User: The target is the DUF7878 domain-containing protein from Dulcicalothrix desertica.

Target sequence: MYAKRKLDNMECISPKLNFSFTNVIVLFETGGCKMLADVEGDLKITLGEKFFFDEEYILLLELAITLIKWINKIESGEIVDFYYESMDYEDEPILAFKVNTDSTWHLFSVWQNFNDSSHIFLEELIQSTKAFITHLAAHLTTNLNIDISNINVESHRFVGWVETHKNL

Starting binder: GMTEEEIEAELAELWAENWSLYGLVRDGRKAGTAKSKEDILEYLAKIFPVKKRMFQLYDELEAL

Expert: Every structure and outcome here comes from computational prediction, with nothing measured in a lab.

User: The first trial is E8Q/R29H. Binder E8 grazes the target's W161, while R29 forms salt bridges with target E55 and E56 and hydrogen-bonds to the D54 backbone. I need a binder at least as good as the starting one. Does this variant clear that bar?

Expert: No, it is predicted to fall far short, with no reliable placement on the target. Losing arginine's charge beside an acidic patch may contribute, but neither mutation is tested alone.

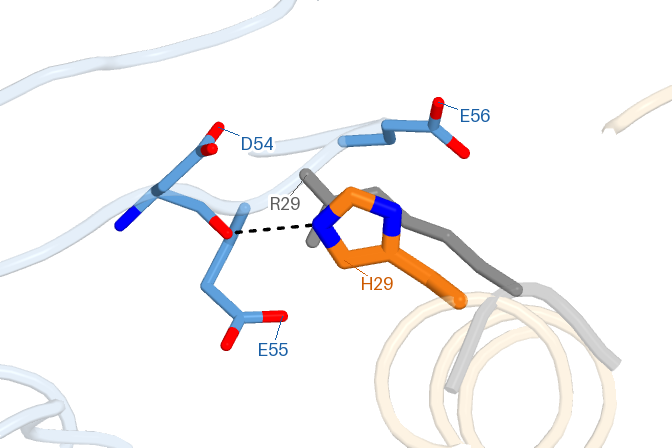
R29H beside target D54, E55 and E56, with the old side chain gray, the new one orange and target residues blue. Throughout, dashed lines are the polar contacts of just the one model drawn; a bond that most other predictions lack is treated as absent in the text.

User: Binder R26 pairs with the target's E55 and rests on W111, while E62 contacts target R157. If the starting design acquires R26K/E62L, which way would binding move?

Expert: Downward, the prediction says, and the bound arrangement becomes uncertain. Lysine keeps the charge but lacks arginine's flat tip, and leucine cannot make glutamate's hydrogen bond to the target's R157 backbone. Either could matter. The starting design remains the current lead.

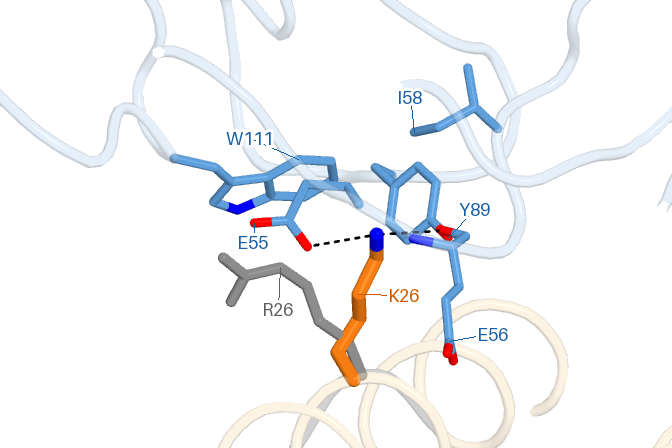
R26K with target E55, E56, Y89 and W111.

User: Binder E38 has no lasting contact, and F48 lies against the target's L27 and F28. Is E38K/F48H likely to harm binding?

Expert: No, a large benefit is predicted, and this becomes the current lead. H48 touches target F28 but not L27, and K38 still has no steady partner. Elsewhere, binder R29 settles against target E55, and binder K51 leaves target L27. Added positive charge might suit this acidic site, but the contacts do not explain so large a gain.

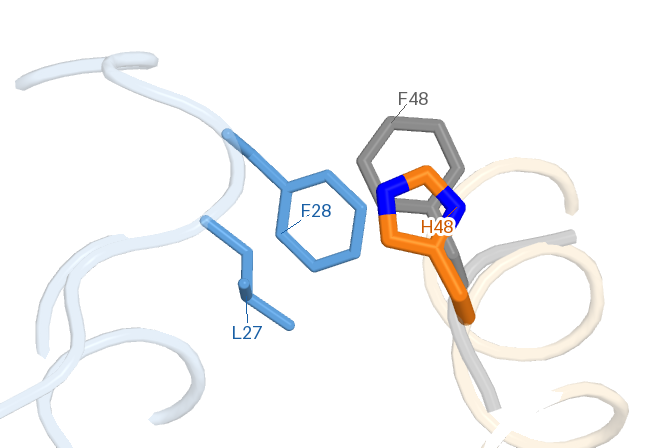
F48H beside target L27 and F28.

User: Binder W15 nestles against the target's M87, W161 and V162. Is binding worse or better with W15D?

Expert: Far worse in the prediction, which finds no dependable complex. A small, charged aspartate probably cannot replace a broad ring against these hydrophobic residues.

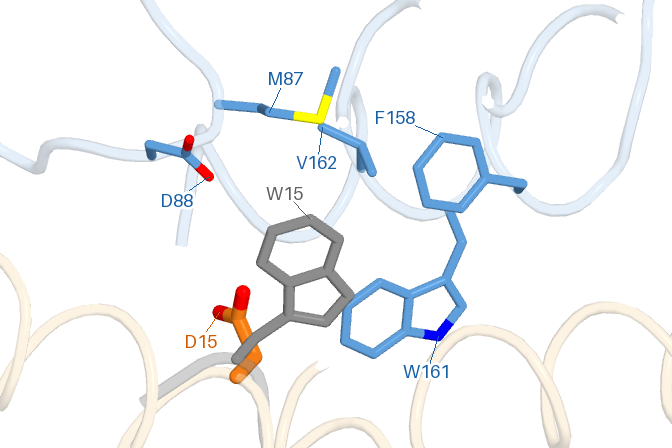
W15D laid onto the earlier design's pose, with target M87, W161 and V162.

User: Binder W19 hydrogen-bonds to the target's M87 backbone and lies along D88, Y89 and E90. Does W19R tend to improve or spoil binding?

Expert: It tends to improve predicted binding, so R19 joins the current lead. Arginine keeps those contacts and adds a salt bridge with target E90. Its length and charge plausibly suit this acidic loop.

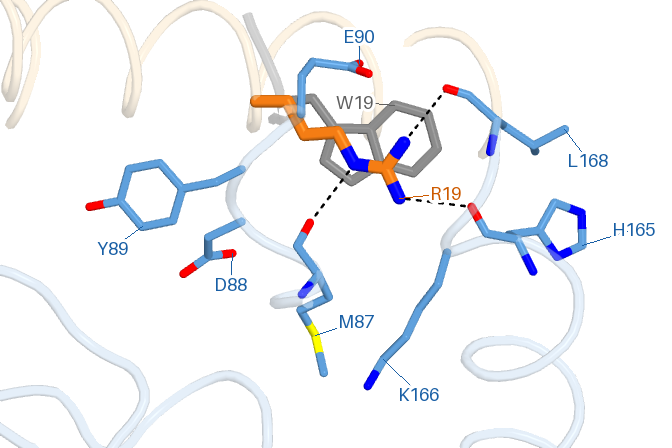
W19R with target M87, D88, Y89 and E90.

User: R19K/K51E changes that arginine along with binder K51, which touches the target's F28, hydrogen-bonds to the A37 backbone and pairs with D88. Is the variant at least as good as the current lead?

Expert: No, it is computed to fall far below, without a trustworthy binding position. Reversing the charge beside target D88 is a likely cause, though R19K may share the blame.

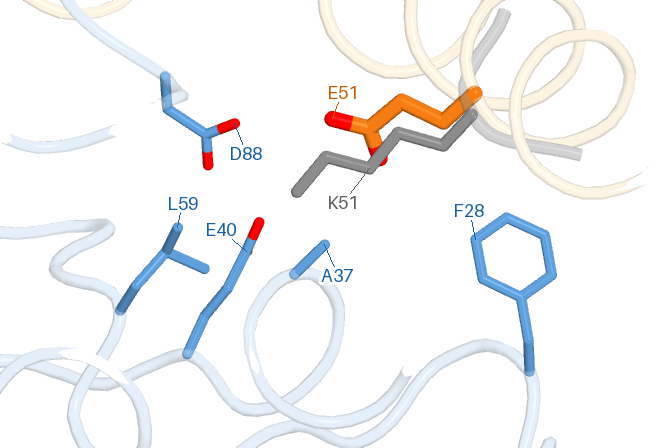
K51E laid onto the earlier design's pose, with target F28, A37, E40 and D88.

User: Binder Y22 hydrogen-bonds to the target's E40 amid Y57, D88 and Y89, while R29 pairs with target E55 and E56. Where would Y22H/R29N move binding?

Expert: Probably nowhere: the prediction is flat, and the current lead stays. H22 hydrogen-bonds to target D88, and N29 to target E56. Binder E8 and R19 also gain contacts with target W161 and the S86 backbone, respectively. These may offset the lost interactions.

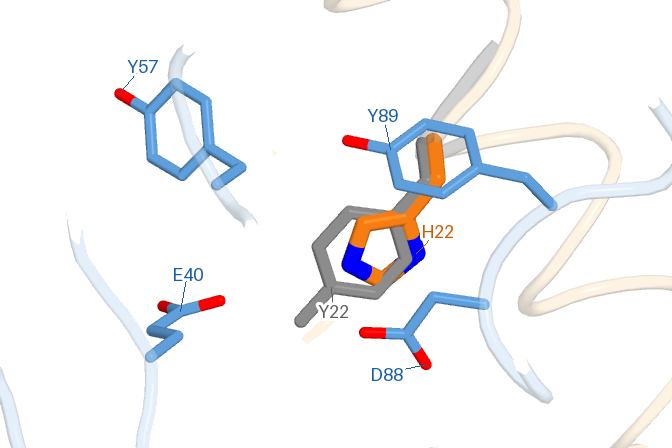
Y22H among target E40, Y57, D88 and Y89.

User: Y22K/H48F replaces the same tyrosine and binder H48, which leans on target F28. Is that likely to be harmful?

Expert: No, it is predicted to be neutral and is not carried forward. K22 forms salt bridges with target E40 and D88, and F48 regains target L27. Binder K35 also pairs with target D42, while binder L44 leaves target Y57. Lysine seems compatible with this acidic spot, although opposing effects could be cancelling.

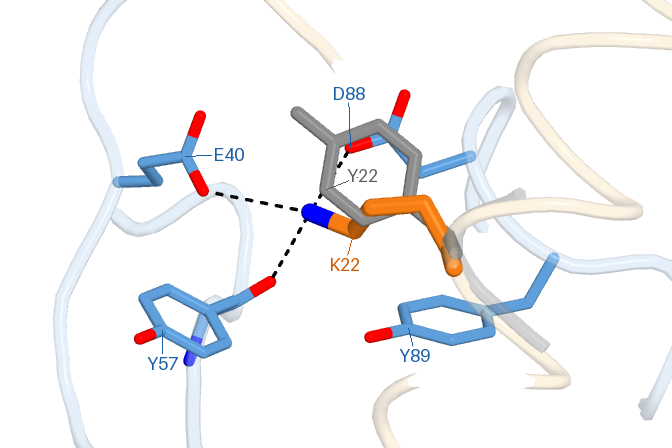
Y22K among target E40, Y57, D88 and Y89.

User: Binder L61 touches target R157 and hydrogen-bonds to it through its own backbone. Is binding worse or better with L61I?

Expert: Neither, as modelled, so leucine stays. I61 keeps the hydrogen bond and rests against target W161 instead, apparently an even trade.

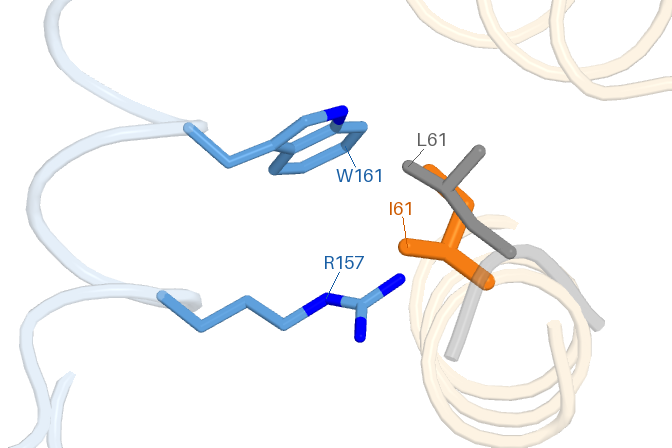
L61I beside target R157 and W161.

User: Binder F55 sits among the target's F28, T30, K34, A37 and D38. Does F55R tend to improve or spoil binding?

Expert: It tends to spoil predicted binding. R55 gains a salt bridge with target D38 but loses T30 and A37. The charge pair apparently cannot make up for the ring's fit.

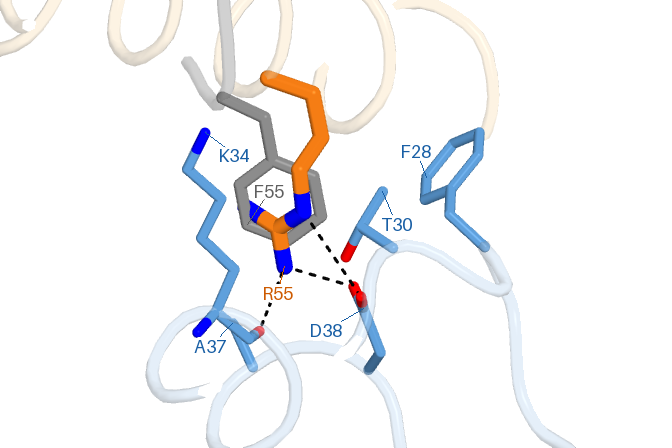
F55R with target F28, T30, K34, A37 and D38.

User: Binder E8 only brushes target W161, while Y58 lies against target F158 and W161. Does E8N/Y58M at least equal the current lead?

Expert: Yes, it roughly matches it in the prediction, without replacing it. N8 hydrogen-bonds to target W161, while M58 keeps only target F158. One contact with the tryptophan may compensate for the other.

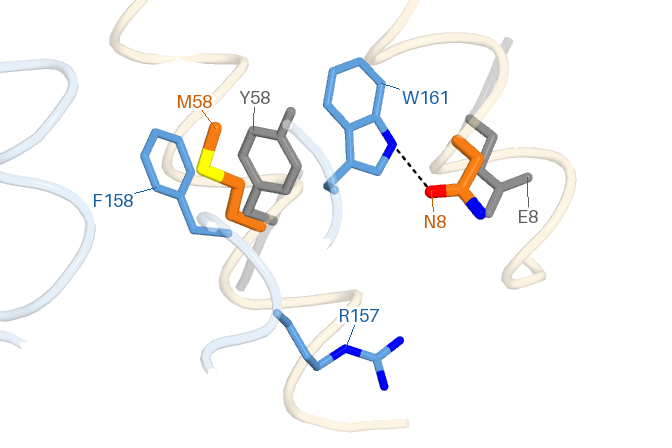
Y58M and E8N with target R157, F158 and W161.

User: Binder Y22 hydrogen-bonds to target E40, and D59 pairs with target K34. If the current lead acquires Y22F/D59E, which way does binding go?

Expert: Downward, according to the prediction. F22 keeps the ring's packing but loses the hydrogen bond, while E59 retains the salt bridge. Since the histidine and lysine variants hold level, position 22 may need a polar group, though none of these mutations is tested alone.

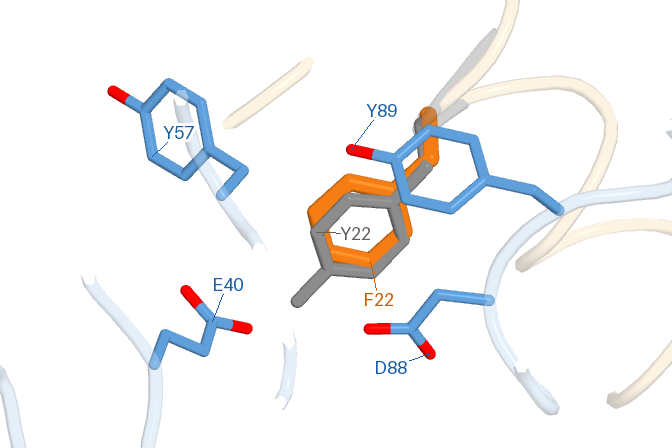
Y22F among target E40, Y57, D88 and Y89.

User: Binder R19 engages the target's loop from M87 to E90, and E62 now only skims target R157. Is R19V/E62D likely to hurt?

Expert: No, the expected effect is neutral, and the current lead stands. V19 touches target Y89 and E90 without the salt bridge or backbone hydrogen bond, and D62 remains marginal. Positive charge at 19 therefore seems dispensable, though the contacts do not explain why this variant keeps pace.

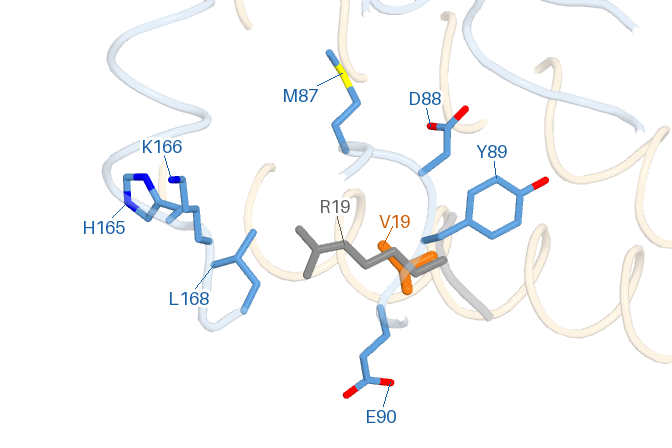
R19V with target M87, D88, Y89 and E90.

User: Is binding worse or better with F55E, which removes the binder's ring from among target F28, T30, K34, A37 and D38?

Expert: Worse, as computed. The glutamate keeps target F28 and K34 but puts a negative charge near D38. With both charges faring poorly, this position appears to prefer a large nonpolar side chain.

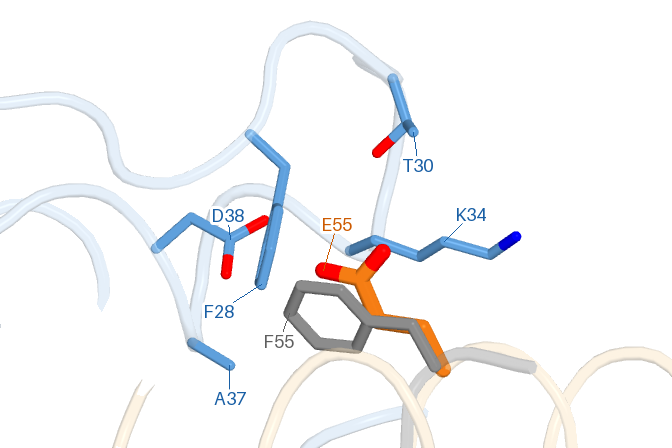
F55E with target F28, T30, K34, A37 and D38.

User: Binder R19 and K51 form salt bridges with target E90 and D88, respectively. Does R19N/K51V tend to improve or spoil binding?

Expert: It is predicted to spoil it badly, leaving no convincing docked structure. Both replacements are short and uncharged. Valine presumably cannot reproduce lysine's bonds to target D88 and the A37 backbone, but asparagine may also be costly.

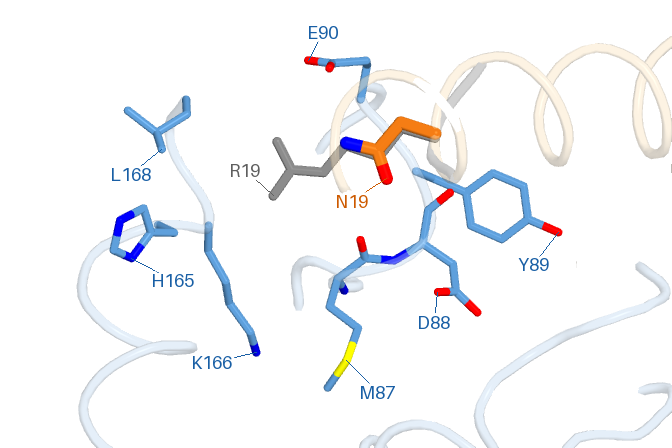
R19N laid onto the earlier design's pose, with target M87, D88, Y89 and E90.

User: K51N/D59A replaces the binder's salt-bridge partners for target D88 and K34. Does it meet the standard of the current lead?

Expert: No, predicted binding falls far short, and the placement is unresolved. Every variant lacking K51 fares very poorly, suggesting that its reach and charge matter, although each carries a second mutation.

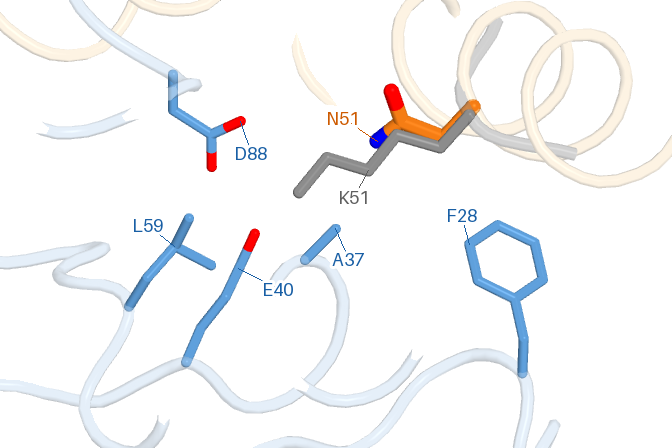
K51N laid onto the earlier design's pose, with target F28, A37, E40 and D88.

User: Binder R19 lies along the target's acidic loop, and G23 scarcely reaches target Y89. Where would R19N/G23V take binding?

Expert: Sharply downward in the prediction, with no credible bound arrangement. Valine may crowd target Y89 where glycine leaves room, or asparagine may suit the loop poorly. The trial cannot separate the two.

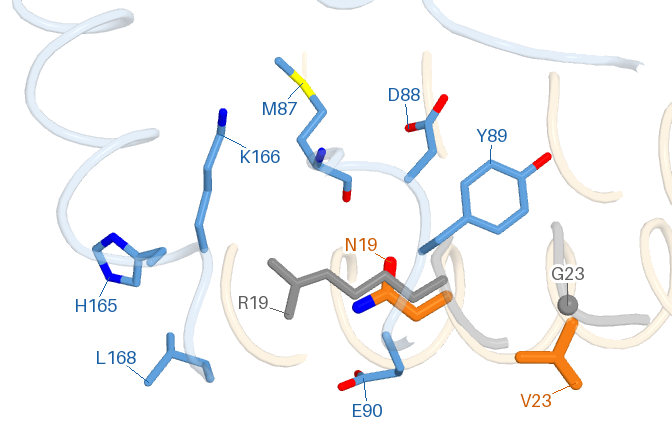
R19N and G23V laid onto the earlier design's pose, with target D88, Y89 and E90.

User: Binder L44 rests on target Y57. Is L44F likely to be harmful?

Expert: No, it is modelled as neutral, and leucine is retained. F44 still meets target Y57, while binder K52 loses target F28. The larger ring seems to offer no net advantage.

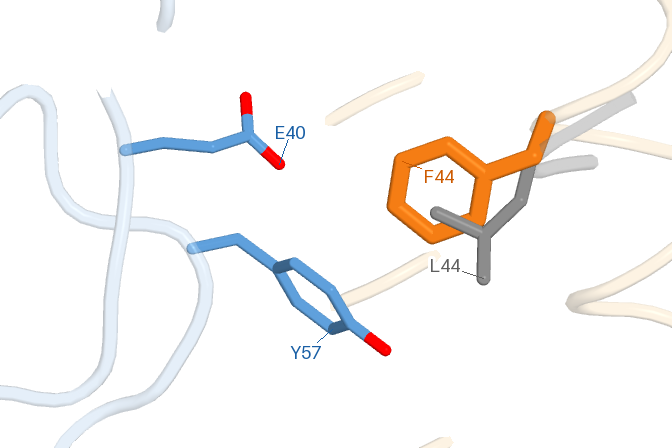
L44F beside target E40 and Y57.

User: Binder M54 has no stable contact, and Y58 lies against target F158 and W161. Is binding worse or better with M54I/Y58D?

Expert: Better, by prediction, making this the current lead. D58 keeps target F158, gives up W161 and forms a salt bridge with K34. I54 just reaches target F158, and binder W15 gains target F158 and G160. The new charge pair or the repacking could be responsible, so neither mutation gets sole credit.

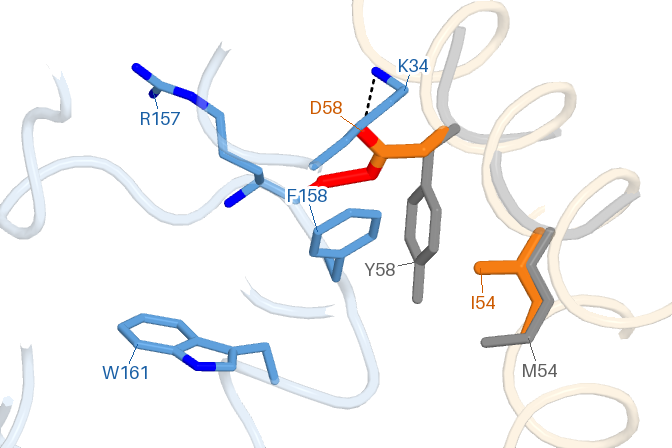
Y58D and M54I with target K34, F158 and W161.

User: Which design is best overall?

Expert: The one carrying W19R/E38K/F48H/M54I/Y58D. It is predicted to bind far better than the start, with a confidently modelled interface.

Its sequence: GMTEEEIEAELAELWAENRSLYGLVRDGRKAGTAKSKKDILEYLAKIHPVKKRIFQLDDELEAL

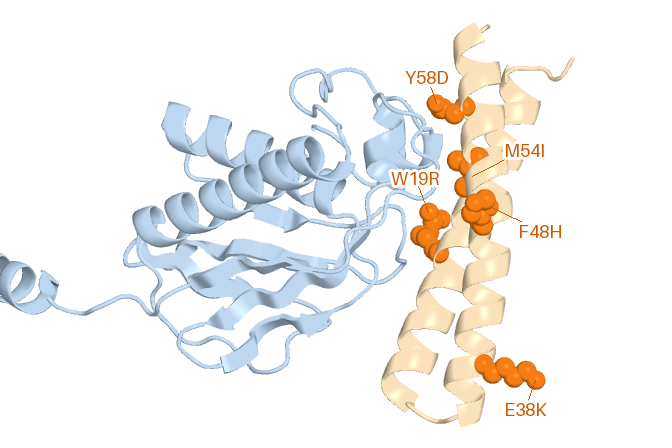
The whole final complex, with the target pale blue, the binder pale orange and side chains that differ from the start as orange spheres.

User: What does this target want from a binder?

Expert: The predictions favor hydrophobic anchors combined with well-placed charges. On the binder's first helix, that means a large aromatic at 15 against target M87 and F158. Arginine at 19 suits target E90, though a valine variant holds level. Position 22 appears to want a hydrogen-bond donor for target E40 or D88. Binder R26 and R29 complement the acidic patch around target E55, although the charge at 29 is not always needed.

On the second helix, the predictions favor K51 reaching target E40, D88 and the A37 backbone, and F55 fitting between target F28 and the helix bearing K34 and A37. The best design also offers target K34 acidic partners at 58 and 59. Binder positions 44 and 61 tolerate the hydrophobic swaps tried.

The predictions argue against aspartate at 15, either charge at 55 and, on evidence from paired mutations only, replacing K51, putting asparagine at 19 or removing the polar group at 22.